# Reading an acidic surface: a minibinder for a Hymenobacter protein

How does a small helical protein grip a surface crowded with carboxylates? Opposite charges attract, but charged groups also pay to give up water, and nonpolar patches need partners of their own. This is the problem posed by our site on a glutamate ligase domain-containing protein from Hymenobacter.

Target sequence: MPSGSKTPGRMNSYKFPKFEVIVDYAHNTAGITKFAEFMEATTATRKIGVISGLGDRRDEDTLNFARIAGRIFDEVVLRQNDDLRGKSAEFLREIMERGLRLDKPDLPITYIEDEMESIDYVLESAPEGAVITLLTEDISATLAKLDEFESLVDAAQ

Starting binder: PSKKKLIKLIEYRIKRITSLRKHIRKYIRKLRNSGSEYNRKIYRKQIKNLAVRLAKNAAKAFKLIIALAEAA

Co-folded model of the target and the binder:
Amino acid sequence: MPSGSKTPGRMNSYKFPKFEVIVDYAHNTAGITKFAEFMEATTATRKIGVISGLGDRRDEDTLNFARIAGRIFDEVVLRQNDDLRGKSAEFLREIMERGLRLDKPDLPITYIEDEMESIDYVLESAPEGAVITLLTEDISATLAKLDEFESLVDAAQ
Amino acid sequence: PSKKKLIKLIEYRIKRITSLRKHIRKYIRKLRNSGSEYNRKIYRKQIKNLAVRLAKNAAKAFKLIIALAEAA
Repeated sequence: MPSGSKTPGRMNSYKFPKFEVIVDYAHNTAGITKFAEFMEATTATRKIGVISGLGDRRDEDTLNFARIAGRIFDEVVLRQNDDLRGKSAEFLREIMERGLRLDKPDLPITYIEDEMESIDYVLESAPEGAVITLLTEDISATLAKLDEFESLVDAAQ
Repeated sequence: PSKKKLIKLIEYRIKRITSLRKHIRKYIRKLRNSGSEYNRKIYRKQIKNLAVRLAKNAAKAFKLIIALAEAA
């Protein structure tokens, strides 16, 4: 049984020569708060988050989640879930952008709707020493993409 | 790298190029169909970013293809 409060449950980590990737799919205020504590202790040249809002949350909860995420990351890629649970993609994007920038008005935000493209983007663009966090909807596809990337890094060496 | 590793890297770059072209077409369609200037600004920025990444992946594929030809 895990005993610490340093990481959210269900976290996966990939350590590449250039950067590290953390994968999680829990998207609530308690989980992101514990993750913030973990990330505060983490040394990185840039902390990058690939995140989305969830349509089945109260708007206030989405805003609070985004605010905490904004404090954690030096830049965010805002993606879109396939299942919006009845909310418009534009509406969720607006709440997320507002929350992300409450404490960092100049936080860089890149919008990449497609989850797999958002992952490819950060794998291609992240600087050396970065810690990339993927708060993912499709965990299986995300892990498969990271396994593929690991194989490519091995082939390039 | 071996020929086998070069082929693997080339195949990856081709796959990335194919995906980037698909997404560029999608955002061009969204840009054309949008009535919102705010959304059109986002779509234009997405298209530009995708185009830059397409060019970078194409350049990497070119270098790998040349390396494979020289290894042959």

All structures here are computed, and every change in binding is a prediction model's rating of the interface, not a measurement.

The binder has 72 residues and meets the site with two helices. The target's site runs from Glu90 to Ala156, so lower residue numbers below always belong to the binder. Each step makes one or more swaps in the reference, the best design so far.

## Step 1: K5N, K15R, K45Q

With K5N, K15R and K45Q together, the modelled interface improves. On helix 1, Asn5 rests against target Ala155 as the lysine did, and Arg15 preserves the salt bridge to Glu148. On helix 2, Gln45 skims the target strand from Ile109 to Tyr111, where lysine only brushed Ile109. Elsewhere, Lys8 gains packing against Leu152, and Tyr38 against Glu90. No swap can be credited individually, and all three enter the reference.

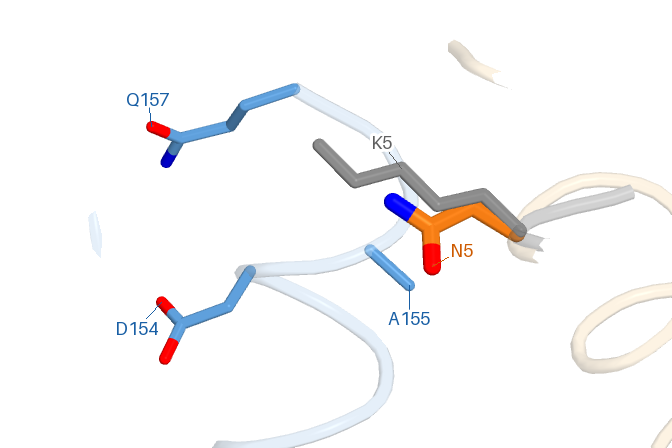
K5N near target Asp154, Ala155 and Gln157, with the old side chain gray, the new one orange and target residues blue. Throughout, dashed lines are the polar contacts of just the one model drawn; a bond that most other predictions lack is treated as absent in the text.

## Step 2: I42V, K48R, N57H

The combination I42V, K48R and N57H is inferior by the score. Ile42, on helix 2, lies against target Arg93 and Tyr111, but the shorter valine reaches only Arg93. Position 48 has no lasting contact either way. His57 hydrogen-bonds to and packs against Glu124, which asparagine only grazed, while Leu9 loses Leu152. Lost packing may outweigh the new bond, and the reference stands.

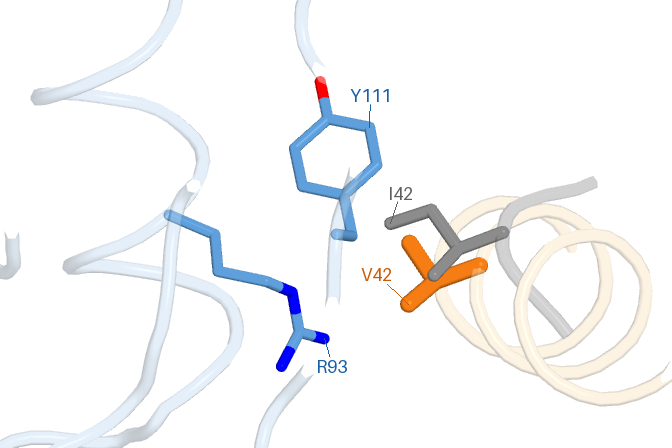
I42V with target Arg93 and Tyr111.

## Step 3: H23R

Computed binding goes down with H23R. His23, on helix 1, sits against target Glu117. Arginine packs against and forms salt bridges with both Asp114 and Glu117, while Lys8 slips off Leu152. The local contacts look favorable and do not explain the decline, although the cost of stripping water from charged groups may contribute. His23 stays.

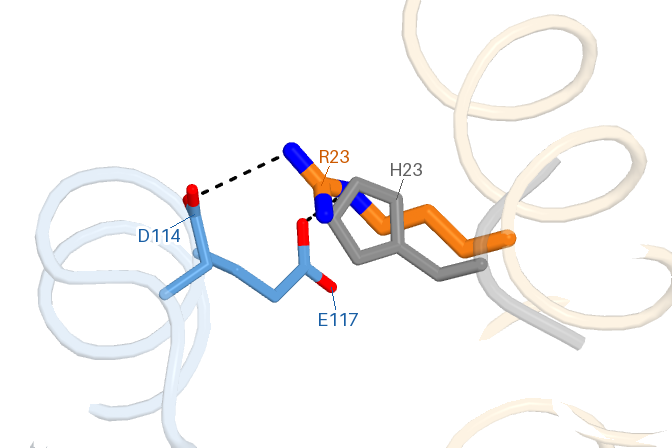
H23R beside target Asp114 and Glu117.

## Step 4: N5M

N5M makes the design far less likely to bind, by the model. Methionine covers target Ala156 as well as Ala155, but Leu9 loses both alanines and Lys8 loses its hydrogen bond to Ser151. The hydrophobic newcomer seems to compete with Leu9 for the same small patch. Asn5 is retained.

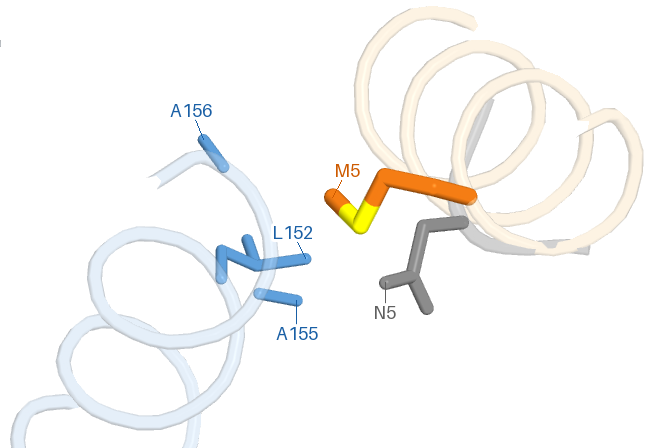
N5M among target Leu152, Ala155 and Ala156.

## Step 5: R53M

The R53M variant is superior by the score. Arg53, on helix 2, forms salt bridges with target Glu117 and Glu124 and leans on Tyr121. Methionine gives up those bridges and packs against Tyr121 and Glu124. Meanwhile, Glu124 gains a salt bridge from Arg13 and a hydrogen bond from Asn57.

A plausible reading is that a flexible nonpolar chain suits the tyrosine ring and frees the carboxylate for other partners. Met53 joins the reference.

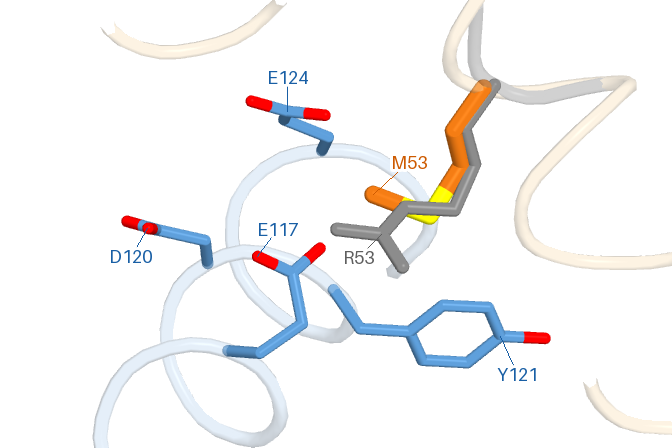
R53M with target Glu117, Asp120, Tyr121 and Glu124.

## Step 6: E37K, K41R, N57H

Under E37K, K41R and N57H, the modelled interface deteriorates. Position 37 stays clear of the target. Arg41 forms a salt bridge to Glu97, where lysine had no stable partner, and His57 keeps asparagine's hydrogen bond to Glu124 while adding packing. These gains do not account for the result, and none of the swaps is kept.

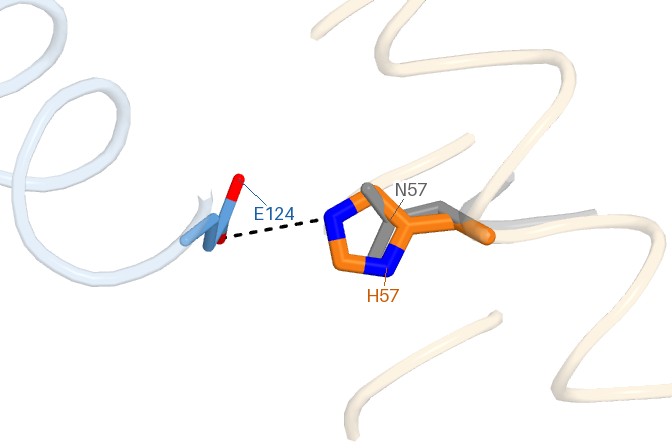
N57H next to target Glu124.

## Step 7: K41R

K41R alone leaves computed binding about level. This time the helix 2 arginine only brushes target Glu97, so the salt bridge of step 6 appears unreliable. That step's decline more probably involves its other swaps. The reference keeps Lys41.

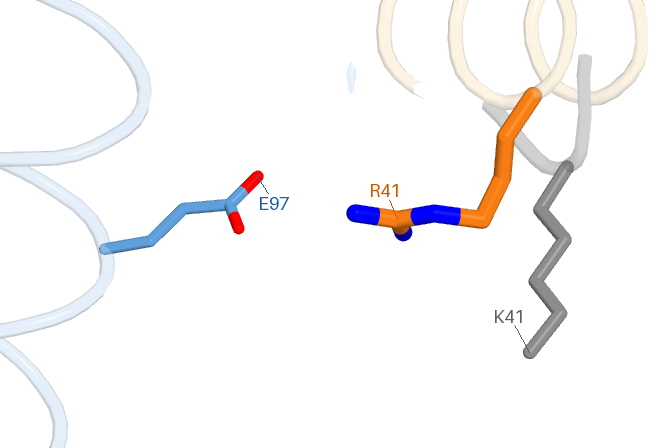
K41R near target Glu97.

## Step 8: I42V, Q46R, N57H

Computed binding drops sharply with I42V, Q46R and N57H. Valine again holds only one of isoleucine's partners, now target Tyr111. Gln46 also lies on that tyrosine, but arginine leaves it to pack on Ile112 and pair with Glu117. His57 contacts Glu124 as in step 6, while Arg13 loses Glu124 and Tyr12 loses Glu148. Thinner coverage around Tyr111 may contribute, but the effects cannot be separated. The set is discarded.

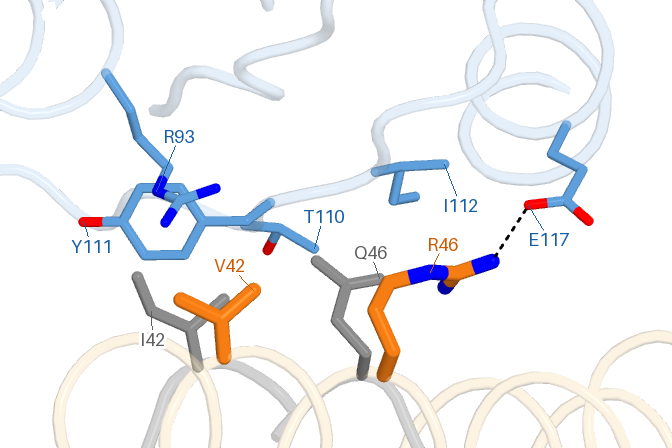
Q46R and I42V with target Arg93, Thr110, Tyr111, Ile112 and Glu117.

## Step 9: N57H

By itself, N57H is inferior by the score. Histidine keeps the hydrogen bond to target Glu124 and adds packing, but the surroundings rearrange. Tyr12 leaves Glu148 and bonds to Glu124, Arg13 loses its salt bridge, and His23 loses Asp114. A new bond from Gln45 to the Ile109 backbone evidently does not compensate.

The ring may crowd Glu124, and it could have contributed to the declines in steps 2, 6 and 8. Asn57 remains.

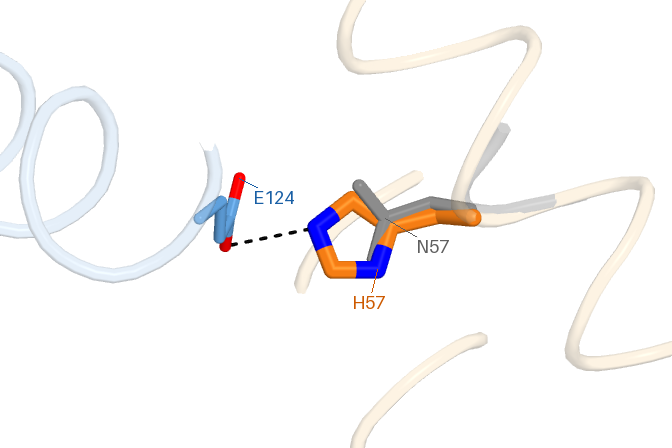
N57H and target Glu124.

## Step 10: P1G, R16N, Y27F

With P1G, R16N and Y27F, the modelled interface deteriorates greatly. Glycine gives up the terminal proline's faint touch on target Ala155 and Ala156. Arg16, on helix 1, bridges Glu117, Asp120 and Glu124, whereas the short, neutral asparagine hardly reaches Asp120. Phe27 still packs on Glu113 but lacks the hydroxyl that bonded to its backbone.

Other contacts shift too, including the loss of Asn57's bond to Glu124. Removing the arginine is the likeliest cause, though it is not isolated. The reference is unchanged.

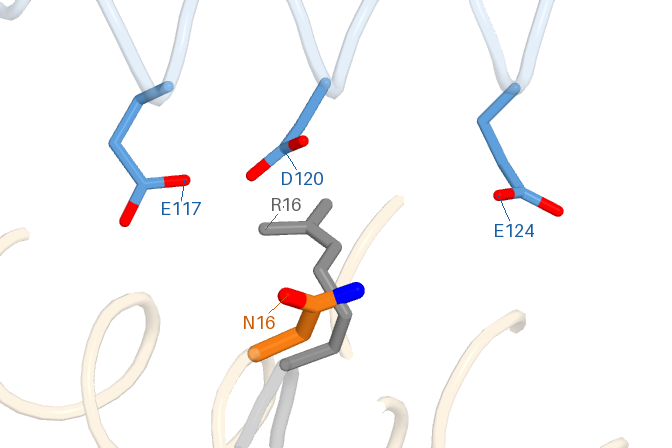
R16N facing target Glu117, Asp120 and Glu124.

## Step 11: Y12F, K26A, Y43W

The trio Y12F, K26A and Y43W is about equal by the score. Phe12 packs against target Glu148 and Leu152 just as tyrosine does, suggesting that the ring matters more than the hydroxyl. Position 26 makes no lasting contact. Trp43 skims Arg93, like the tyrosine before it, and also Glu113, while Ile42 loses Arg93. Nothing is carried forward.

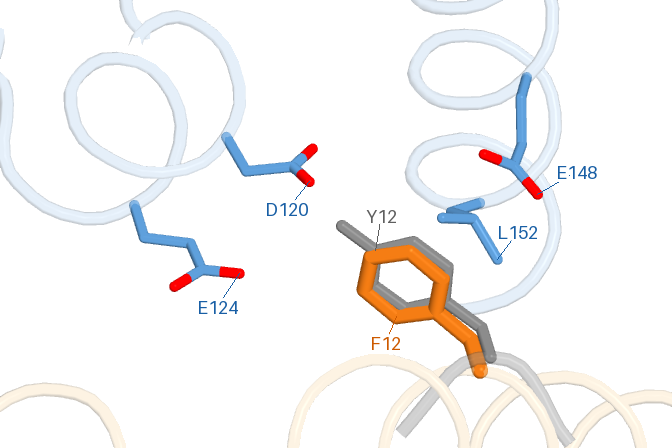
Y12F with target Asp120, Glu124, Glu148 and Leu152.

## Step 12: K8Q, R15N, R16K

After K8Q, R15N and R16K, the design is much less likely to bind, by the model. Gln8 preserves the hydrogen bond to target Ser151, but Asn15 loses the salt bridge to Glu148. Lys16 packs on Asp120 without any of arginine's salt bridges.

Although lysine keeps the charge, arginine's broad guanidinium group is better shaped to engage several carboxylates at once. The losses at positions 15 and 16 may both matter, and all three swaps are dropped.

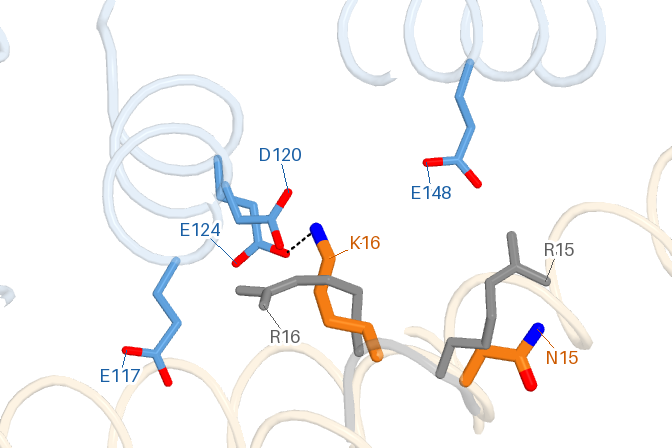
R16K and R15N with target Glu117, Asp120, Glu124 and Glu148.

## Step 13: I42D

I42D lowers computed binding. Aspartate forms a salt bridge with target Arg93 but surrenders isoleucine's packing on Arg93 and Tyr111. Arg13 also loses Glu124, Tyr27 its packing on Glu113, and Tyr38 its bond to Glu97. This position appears to need nonpolar bulk more than a complementary charge, so Ile42 stays.

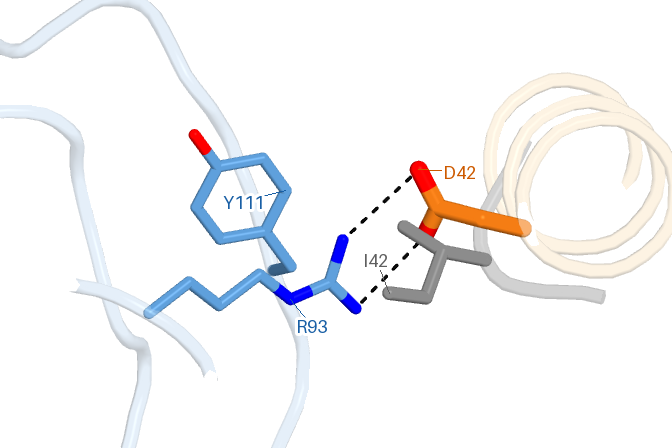
I42D beside target Arg93 and Tyr111.

## Step 14: K26F

The modelled interface deteriorates with K26F. Lys26, on helix 1, has no stable target contact, and phenylalanine only grazes Glu113, while His23 loses Asp114. Such small changes explain little, though an aromatic ring may be poorly suited to this acidic edge. The lysine is kept.

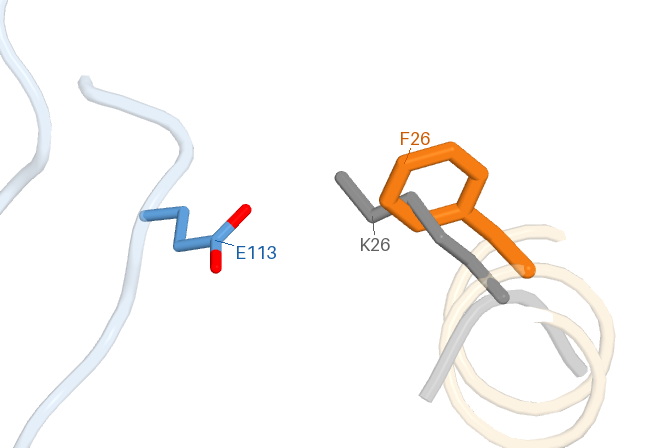
K26F near target Glu113.

## Step 15: N5G

For N5G, computed binding is essentially unchanged. Glycine has only slight contact with target Ala155, His23 loses Glu117, and Ile42 loses Arg93. Asparagine's packing therefore seems dispensable. Alongside step 4, this suggests that position 5 mainly needs to leave Leu9 undisturbed. Asn5 remains in the reference.

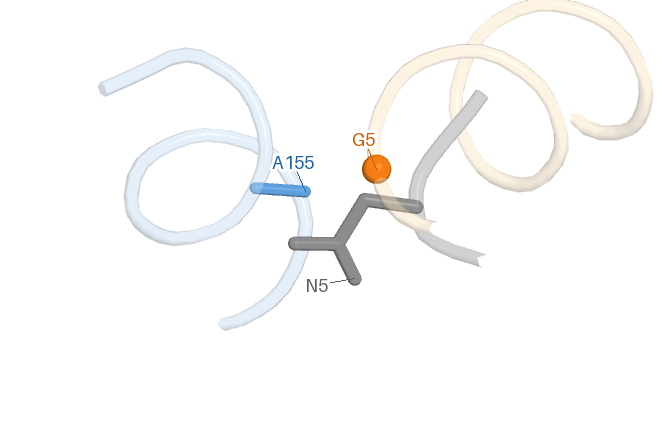
N5G next to target Ala155.

## Step 16: N49Q

N49Q is neither clearly superior nor inferior by the score. Asn49, on helix 2, lightly touches target Thr110 and Tyr121. The longer glutamine packs against Thr110, while His23 loses Glu117. The changes may offset each other, and the swap is not adopted.

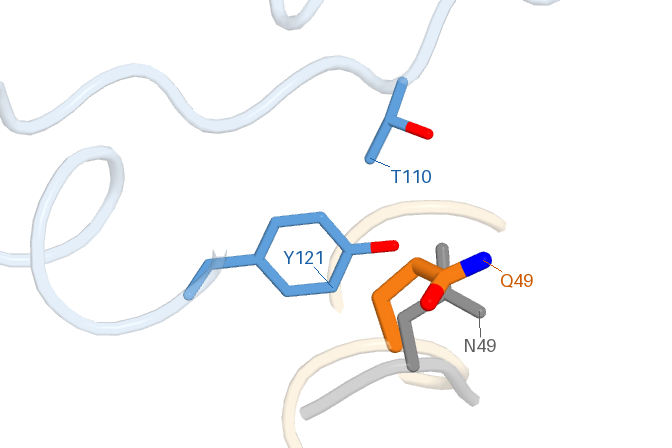
N49Q with target Thr110 and Tyr121.

## What this target wants

The best design is the reference from step 5, carrying K5N, K15R, K45Q and R53M. It is far superior to the start by the score, and its interface is predicted with confidence.

Final binder: PSKKNLIKLIEYRIRRITSLRKHIRKYIRKLRNSGSEYNRKIYRQQIKNLAVMLAKNAAKAFKLIIALAEAA

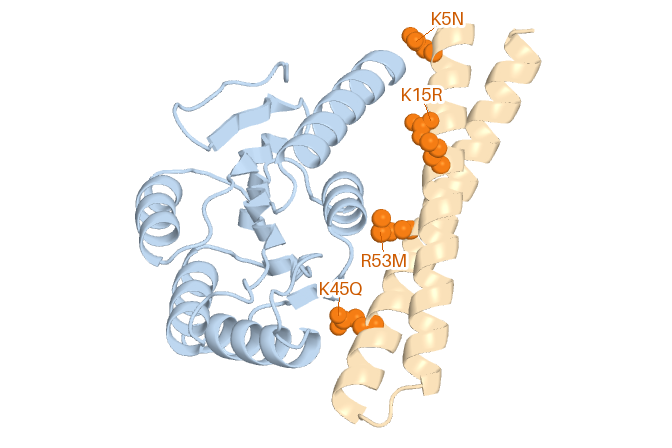
The final complex, with the target pale blue, the binder pale orange and side chains that differ from the start as orange spheres.

On helix 1, the predictions favor arginine at position 16 for target Glu117, Asp120 and Glu124, and a positive residue at 15 for Glu148, although both inferences rest on combined swaps. Arg13 and Lys30 supply further salt bridges, to Glu124 and Glu113. Leu9 covers Leu152, Ala155 and Ala156, supported by an aromatic ring at 12. His23 lies against Asp114 and Glu117, and Tyr27 bonds to the Glu113 backbone.

On helix 2, they favor nonpolar packing: isoleucine at 42 against target Arg93 and Tyr111, and methionine at 53 against Tyr121. Gln46 also covers Tyr111, compact Asn57 bonds to Glu124, and Tyr38 and Asn39 hydrogen-bond to the helix bearing Glu90, Arg93 and Glu97.

The predictions argue against methionine at 5, arginine at 23, phenylalanine at 26, aspartate at 42 and histidine at 57. Each adds some contact with the target yet lowers computed binding. Even on this acidic surface, an extra salt bridge is no guarantee of a better modelled interface, and each swap has to be judged together with what its neighbors gain or lose.